Scientist: I have a nanobody design against a TPR repeat-containing protein from Cyanophyceae. How does it sit on the target?

The target sequence is: MKYQTISEMENLIAAFNNCTLPRCKWHHVAHLTVALWYLSQYKEQEAISRLRQGIQQYNAAMGIKTTKDGGYHETMTLFWIQIVHHYLLAAVARNSLLEFANGLIQTYGDKNLPLKYYSRDLLMSWEARSNWIEPDLKPLDI

The starting nanobody is: QVQLVETGGGLVQPGGSLRLSCTASGFTFDFNLATWYRQAPGKQRELVAVIFTDYDRRNYTDSVRGRFTISRDNTKNMVYLQMNSLKPEDTAVYYCNVNLTSSWGQGTQVTVSS

Backbone model:
């Protein structure tokens, strides 16, 4: 997937922020896009706080409950925030937010990346869903 | 709206130094990241340097690493680019940006000629 215009991105981000983005459009690419935007606008800890709250508010508005099998996932949320933050800090050949987003999608569009670092059992645990847990298979070297 | 004003450009001989300044206005608080870009005639704008406010973390495109230093003044919404050991290939109009805004200043011309 690739954004053609900055307006596409801005509309998606606005719809997420005001909790009107349909659930079917809240896919991995949308998660990456929103995380990138927050990390470009706010210092890291503030971006994390706003993303955590924003995702939980969005889930509440969409009737998405947190269970063992779905809903908000703290370890996955922070994992992807770290990936996006590293990407943003390391990227040097980009001239716009649009270019950063499309490059991020091209590099990290595989939603299964965490499975290189975490066993499935650990990711499916209530502990990982509720708190940050360090990877058990491979350290996150970023 | 964000307004960006670049200053400090000029004509310098190879091996010389210049310090660019960027004033960002239209903010009431610190911006998270700041960048310098450059555009040579007939070429696309390219990233030169980036700094993140949180950690004073910096990164540079390879052609300027070790020669250029990006910095900022947190209290004044100012961004700087110290350029040392200038080369003719550094000749370009230099632009700053904050938070990857779509607003751009007029830029400041840097010319390095023997």

Colleague: It has no reliable predicted placement. The structures and binding effects I describe may be plausible, but all are computed and none is measured. Numbering runs sequentially along each chain, without an antibody scheme. Each mutant is built on, and compared with, the best design so far, which I call the reference.

Scientist: How does p.Phe52Val, in the binder's CDR2, alter the interaction?

Colleague: Without a placement, Phe52 has no contacts to name. The predicted interaction is diminished, and the mutant is also unplaced, so contacts can't explain why. Phe52 stays.

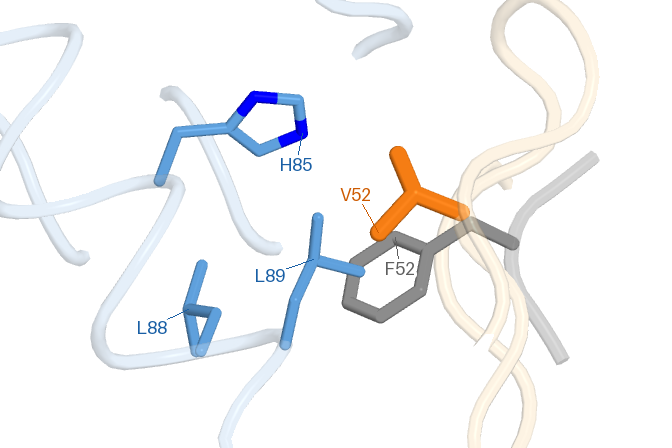
The p.Phe52Val edit, with the old side chain gray, the new one orange, and target His85, Leu88 and Leu89 blue. In every panel, a dashed line is a polar contact in that particular model; the text goes by what most predictions agree on, which may be fewer bonds.

Scientist: Does p.Phe31Ile in CDR1 improve binding, or is it a liability?

Colleague: Phe31 likewise has no assignable contacts. The edit improves predicted binding and gives us a new reference. The nanobody now settles on the target, although Ile31 makes no lasting contact. The benefit may be indirect, perhaps through the loop's shape.

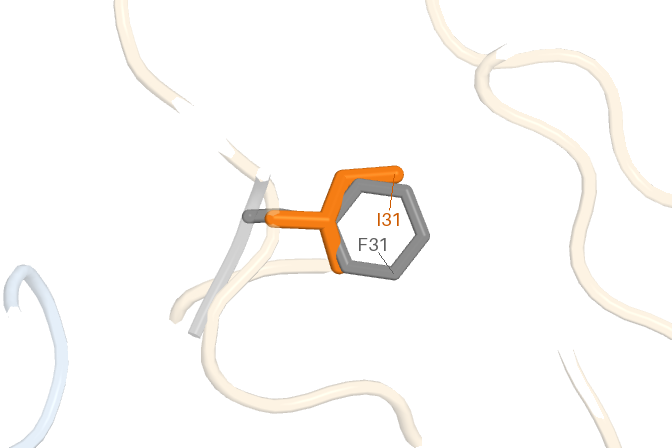
The p.Phe31Ile edit, with no target residue near enough to draw.

Scientist: In that reference, CDR3's Asn99 rests against target Gln41 and hydrogen-bonds to it through the binder's backbone. What would you expect from p.Asn99Thr?

Colleague: Expect much weaker binding, so Asn99 stays. The mutant has no dependable placement. Threonine branches close to the backbone and may disturb the loop shape that presents that bond.

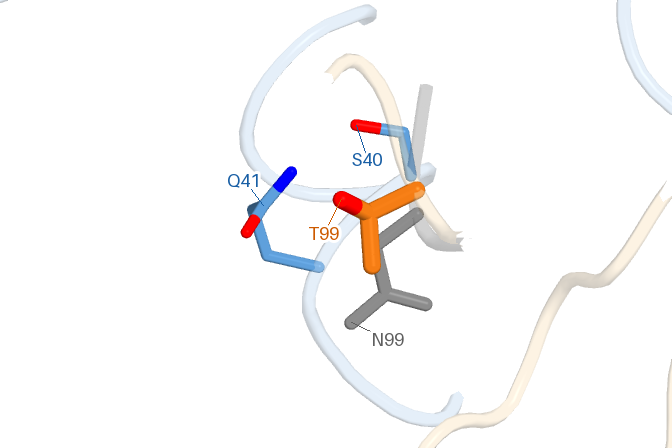
The p.Asn99Thr mutant laid onto the earlier design's pose, with target Ser40 and Gln41.

Scientist: CDR1's Asn32 hydrogen-bonds to the backbone of target Leu39 and Tyr42, and lies against Gln41 and Tyr42. Does p.Asn32Gln improve or worsen binding?

Colleague: It improves it in the prediction and is carried forward. Gln32 keeps those contacts and adds target Ser40. Binder Phe52, Thr53 and Asp54 gain contact with target His85, Lys43 and Glu44, respectively, while binder Asn99 stops packing against Gln41. The extra methylene plausibly lets the amide reach the same backbone while CDR2 settles closer.

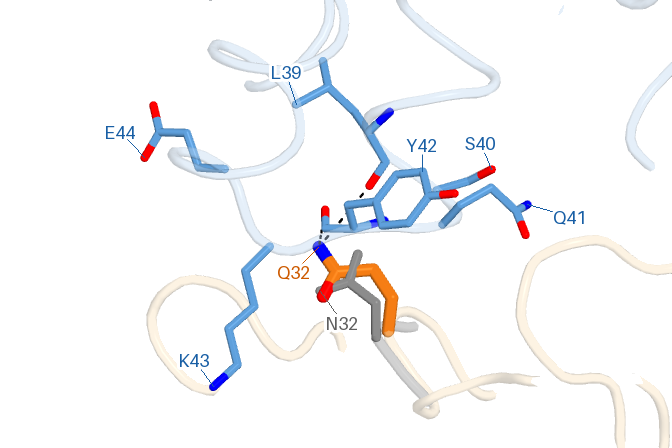
The p.Asn32Gln edit beside the target stretch from Leu39 to Glu44.

Scientist: Arg57 in CDR2 leans on target Leu89. Could p.Arg57Leu boost binding?

Colleague: No, predicted binding stays about level, and the reference stands. Leu57 still meets Leu89, and binder Asn99 regains its packing against target Gln41. However, binder Asp54 loses target Lys43, and binder Tyr55 loses its hydrogen bond to target Glu44. Leucine may simply stand in for the nonpolar stem of arginine.

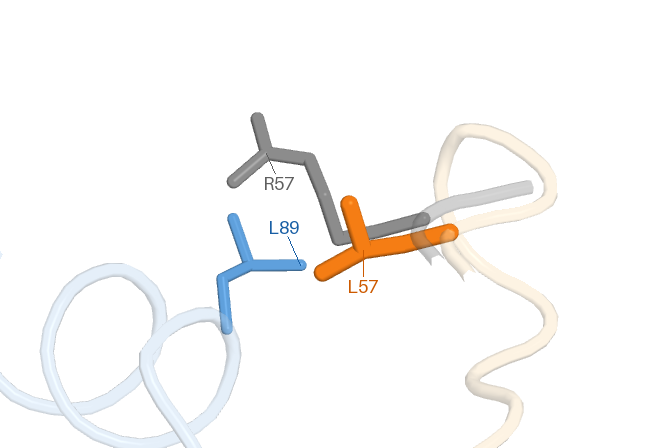
The p.Arg57Leu edit with target Leu89.

Scientist: So the reference's Tyr55 still bonds to target Glu44, besides lying against His85 and Leu89. What does p.Tyr55Met do to the interaction?

Colleague: The modelled interaction is greatly diminished, and Tyr55 is kept. No convincing placement remains. Methionine lacks both the hydroxyl and the rigid ring, and this mutant can't tell us which matters.

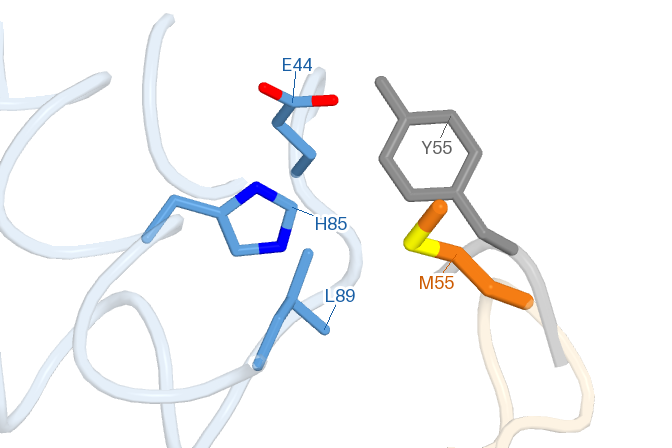
The p.Tyr55Met edit with target Glu44, His85 and Leu89.

Scientist: Leu33 in CDR1 only grazes target Ser40. Is p.Leu33Arg a help or a liability?

Colleague: It's a severe predicted liability and is dropped. The nanobody loses its defined position. This side chain sits near target Leu88 and Phe100, so I infer that a charge is poorly tolerated beside those nonpolar groups.

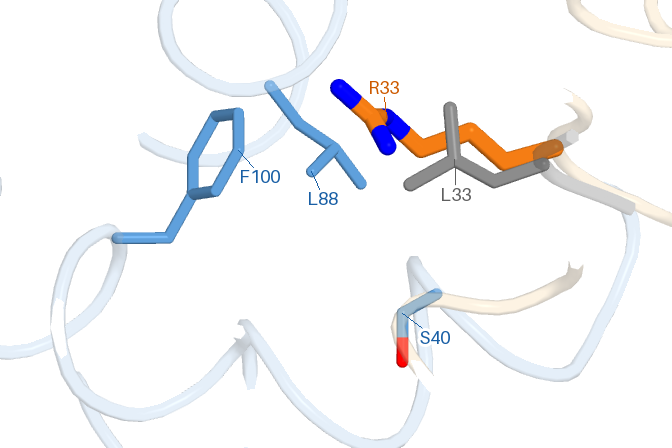
The p.Leu33Arg edit with target Ser40, Leu88 and Phe100.

Scientist: Binder Phe52 contacts target His85, Leu88 and Leu89. Binder Asp54 touches target Lys43, Glu44 and His85, hydrogen-bonding to His85 and the Glu44 backbone. What should I expect from p.Phe52Thr/p.Asp54Ala?

Colleague: Expect far weaker binding, and neither edit is kept. The mutant can't be placed reliably. It gives up a large nonpolar surface and a hydrogen-bonding carboxylate together, so either loss, or both, could be responsible.

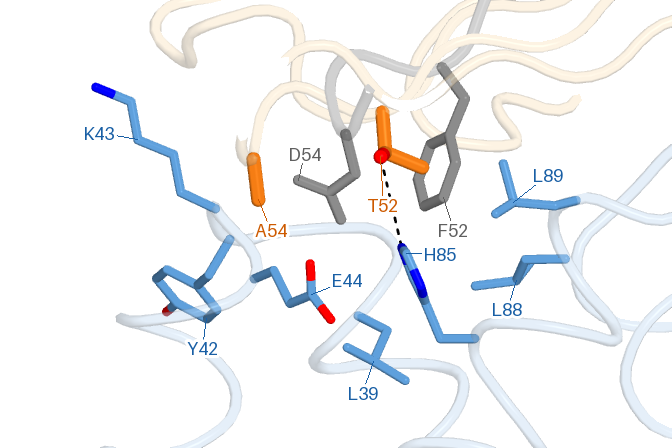
The p.Phe52Thr/p.Asp54Ala edits, with target residues including Lys43, Glu44, His85, Leu88 and Leu89.

Scientist: Back at binder Arg57, against target Leu89, can you tell me whether p.Arg57Lys improves or worsens binding?

Colleague: It improves computed binding, and this mutant becomes the reference. Lys57 only brushes Leu89. Binder Asn99 packs against target Gln41 again, and binder Tyr55 loses its bond to target Glu44. Both shifts also accompany the neutral leucine edit, so they don't explain the gain.

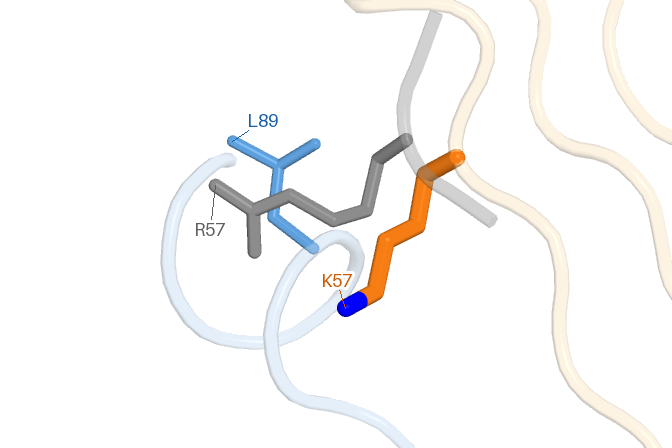
The p.Arg57Lys edit with target Leu89.

Scientist: Binder Asn99 now has both its packing and its backbone bond to target Gln41. Could p.Asn99Arg strengthen binding?

Colleague: No, it's predicted to reduce binding sharply, so Asn99 remains. The placement again becomes uncertain. Since both short, branched threonine and long, charged arginine fare badly, the loop may depend on asparagine's particular size and shape.

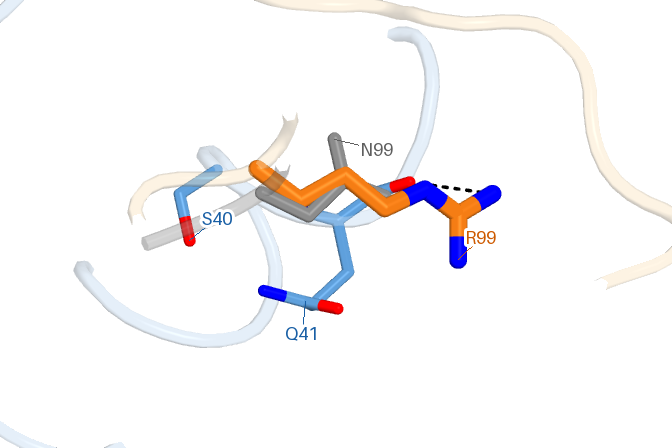
The p.Asn99Arg edit with target Ser40 and Gln41.

Scientist: Binder Tyr55 is left resting on target Leu89. How does p.Tyr55Ser change the interaction?

Colleague: The predicted interaction is much diminished, and the reference holds. Ser55 has no persistent contact. Binder Gln32 loses its bonds to the target backbone, and binder Thr53 leaves target Lys43, although Gln32 picks up Lys43 and binder Leu33 meets target Ser40. With methionine also failing and the Glu44 bond dispensable, tyrosine's ring is probably what counts.

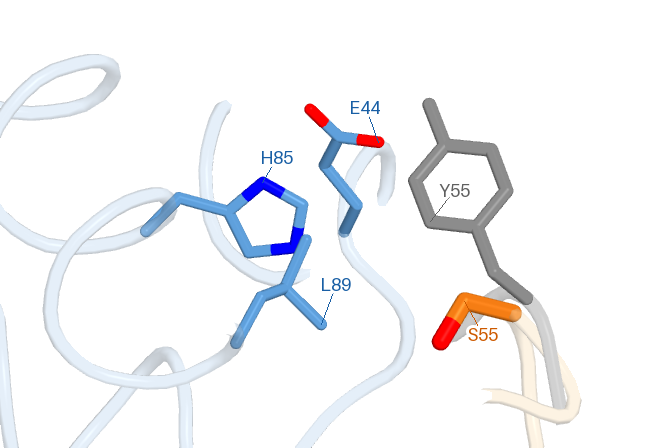
The p.Tyr55Ser edit with target Glu44, His85 and Leu89.

Scientist: Binder Phe52 still sits against target His85, Leu88 and Leu89. Does p.Phe52Lys help, or is it a liability?

Colleague: It's a major liability in the model and isn't adopted. Lys52 touches target Leu39, His85 and Leu89 and bonds to the Tyr42 backbone, but leaves Leu88. Binder Gln32 trades its bonds to target Leu39 and Tyr42 for the Lys43 backbone, and cedes target Ser40 to binder Leu33. The new bonds apparently can't repay losing the ring and bringing a charge among leucines.

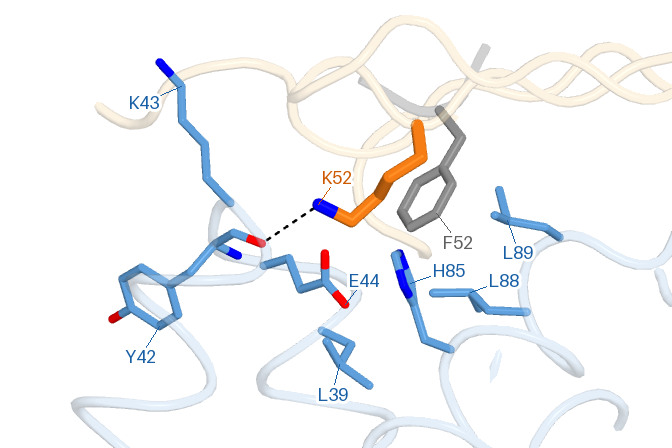
The p.Phe52Lys edit, with target residues including Leu39, Tyr42, His85, Leu88 and Leu89.

Scientist: The reference's Gln32 bonds to the backbone of target Leu39 and Tyr42 and lies along Ser40, Gln41 and Tyr42. What would you expect with p.Gln32Phe?

Colleague: Expect a steep drop in binding, so Gln32 stays. No trustworthy arrangement emerges. A phenyl ring can't make the amide's hydrogen bonds, and it may also crowd the target backbone.

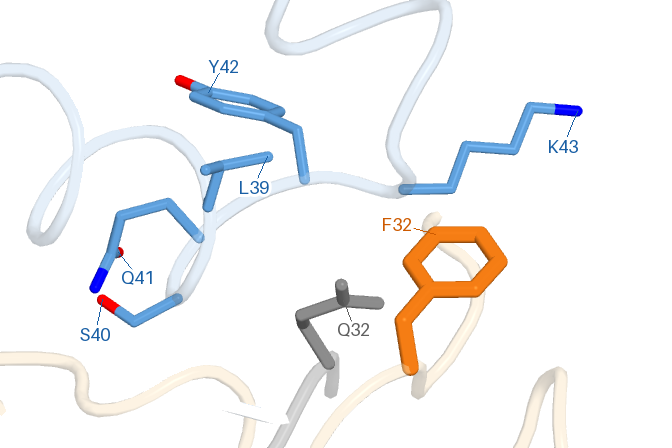
The p.Gln32Phe edit beside the target stretch from Leu39 to Lys43.

Scientist: Binder Leu33 just skims target Ser40, and binder Thr53 touches target Lys43. Can you tell me whether p.Leu33Met/p.Thr53Ser improves or worsens binding?

Colleague: The pair improves predicted binding, and both edits join the reference. Met33 reaches target Leu88 and Phe100, while Ser53 keeps Lys43. Binder Asn59 gains a hydrogen bond to the backbone of target Leu89. Binder Tyr37 loses its bond to the backbone of target Arg94, and binder Leu47 and Phe52 lose target Ala93 and His85, respectively. Flexible, nonpolar methionine plausibly suits that hydrophobic patch, but neither edit appears alone, so neither can take the credit.

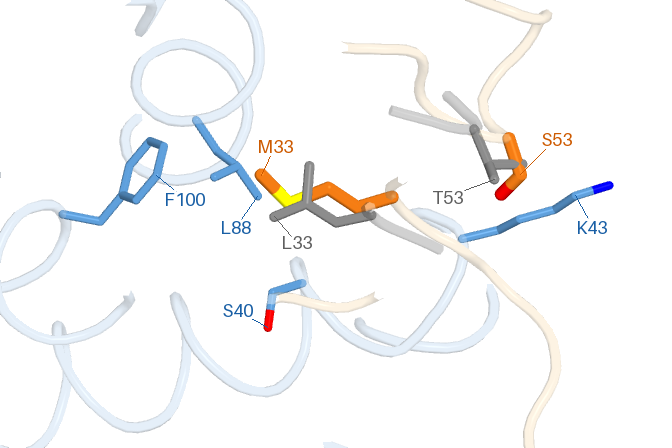
The p.Leu33Met/p.Thr53Ser edits with target Ser40, Lys43, Leu88 and Phe100.

Scientist: Binder Gln32 keeps its hold on target Leu39 through Tyr42, and binder Phe52 now rests on target Leu88 and Leu89. Could p.Gln32Asn/p.Phe52Ile boost binding?

Colleague: No, computed binding falls a long way, and the reference is unchanged. Yet Ile52 touches both leucines, and Asn32 bonds to the backbone of target Leu39, Tyr42 and Lys43, though it loses Ser40. An added hydrogen bond needn't mean a better fit. The shorter amide and the missing ring may both contribute.

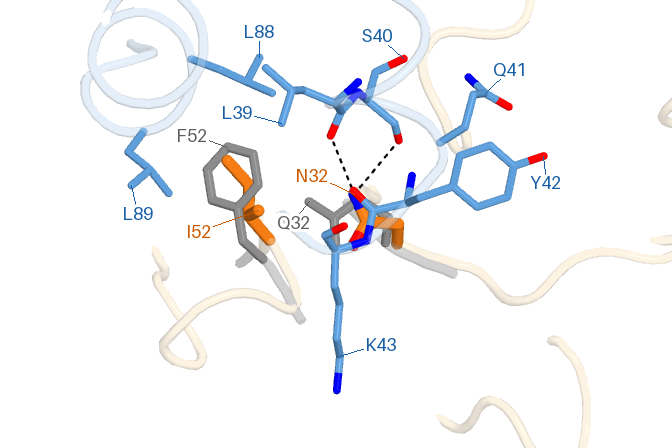
The p.Gln32Asn/p.Phe52Ile edits with target Leu39 through Lys43, Leu88 and Leu89.

Scientist: With binder Phe52 on those same target leucines, how does p.Phe52Met alter the interaction?

Colleague: The modelled interaction is diminished, so Phe52 is retained. Met52 keeps Leu89 but loses Leu88. Being nonpolar seems insufficient here, and a broad, flat ring probably covers the pair better.

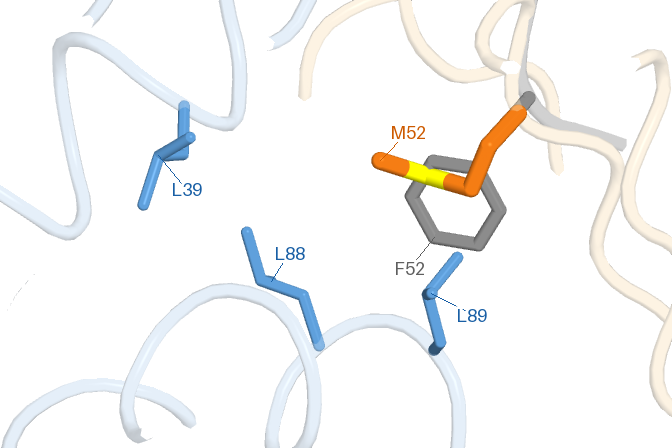
The p.Phe52Met edit with target Leu39, Leu88 and Leu89.

Scientist: And what would you expect from p.Phe52Gly, at that same contact with target Leu88 and Leu89?

Colleague: Expect much weaker binding, and the edit is set aside. The nanobody has no settled position. Glycine leaves no side chain to cover the leucines and may loosen CDR2 as well.

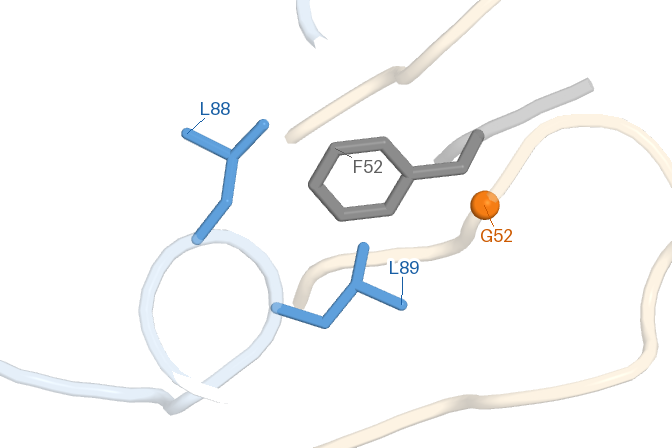
The p.Phe52Gly edit with target Leu88 and Leu89.

Scientist: CDR1's Asp30 makes only glancing contact with target Gln41, while binder Phe52 spans the two target leucines. Does p.Asp30Glu/p.Phe52Met improve or worsen binding?

Colleague: It worsens predicted binding, and neither edit is carried forward. Glu30 still hardly reaches Gln41, and Met52 again holds only Leu89. This resembles p.Phe52Met alone, suggesting that the longer acid changes little.

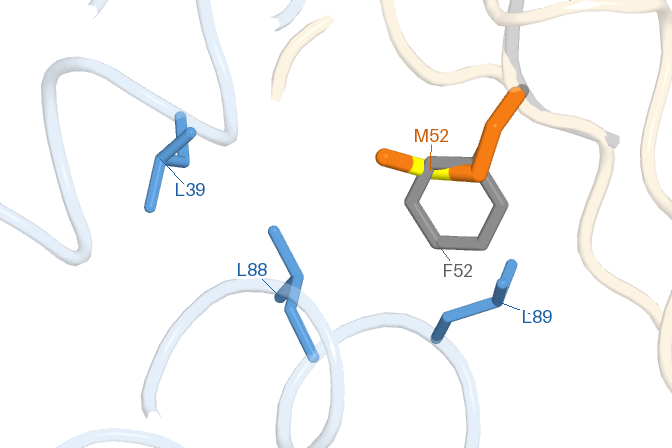
The p.Phe52Met edit of this mutant, with target Leu39, Leu88 and Leu89.

Scientist: Which design comes out best overall?

Colleague: The one carrying p.Phe31Ile/p.Asn32Gln/p.Leu33Met/p.Thr53Ser/p.Arg57Lys. It is predicted to bind far better than the start, with moderate confidence in the modelled interface.

Its sequence is: QVQLVETGGGLVQPGGSLRLSCTASGFTFDIQMATWYRQAPGKQRELVAVIFSDYDKRNYTDSVRGRFTISRDNTKNMVYLQMNSLKPEDTAVYYCNVNLTSSWGQGTQVTVSS

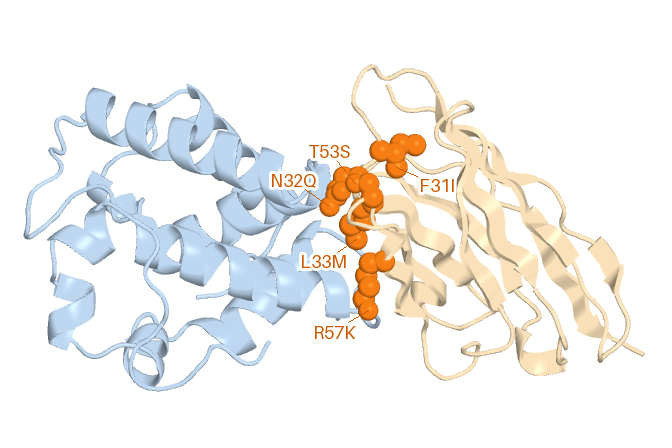
The whole final complex, with the target pale blue, the binder pale orange, and side chains that differ from the start as orange spheres.

Scientist: So what does this target want from a binder?

Colleague: The predictions favor polar partners along target Leu39 to Glu44, where a short loop joins helices. Binder Gln32 offers an amide to the backbone there, Asn99 holds target Gln41, and Ser53 meets target Lys43. Binder Asp54 links the target's Glu44 backbone and His85, though its contribution is never isolated.

On the target's helical Leu88, Leu89, Leu97 and Phe100, they favor nonpolar side chains: an aromatic ring at binder position 52, Met33 as paired with Ser53, and Leu100 in CDR3. Binder Asn59 contacts target Leu89 and Val92, and framework Tyr37, Arg45 and Leu47 meet target Asn95, but these, like Leu100, are never varied. The predictions also favor the binder's Ile31, Tyr55 and Lys57, even though none is a main contact in the final interface.

They argue against removing the ring at binder position 52 or 55, placing a positive charge at 33 or 52, swapping the amide at 32 for a ring, or replacing Asn99 with threonine or arginine.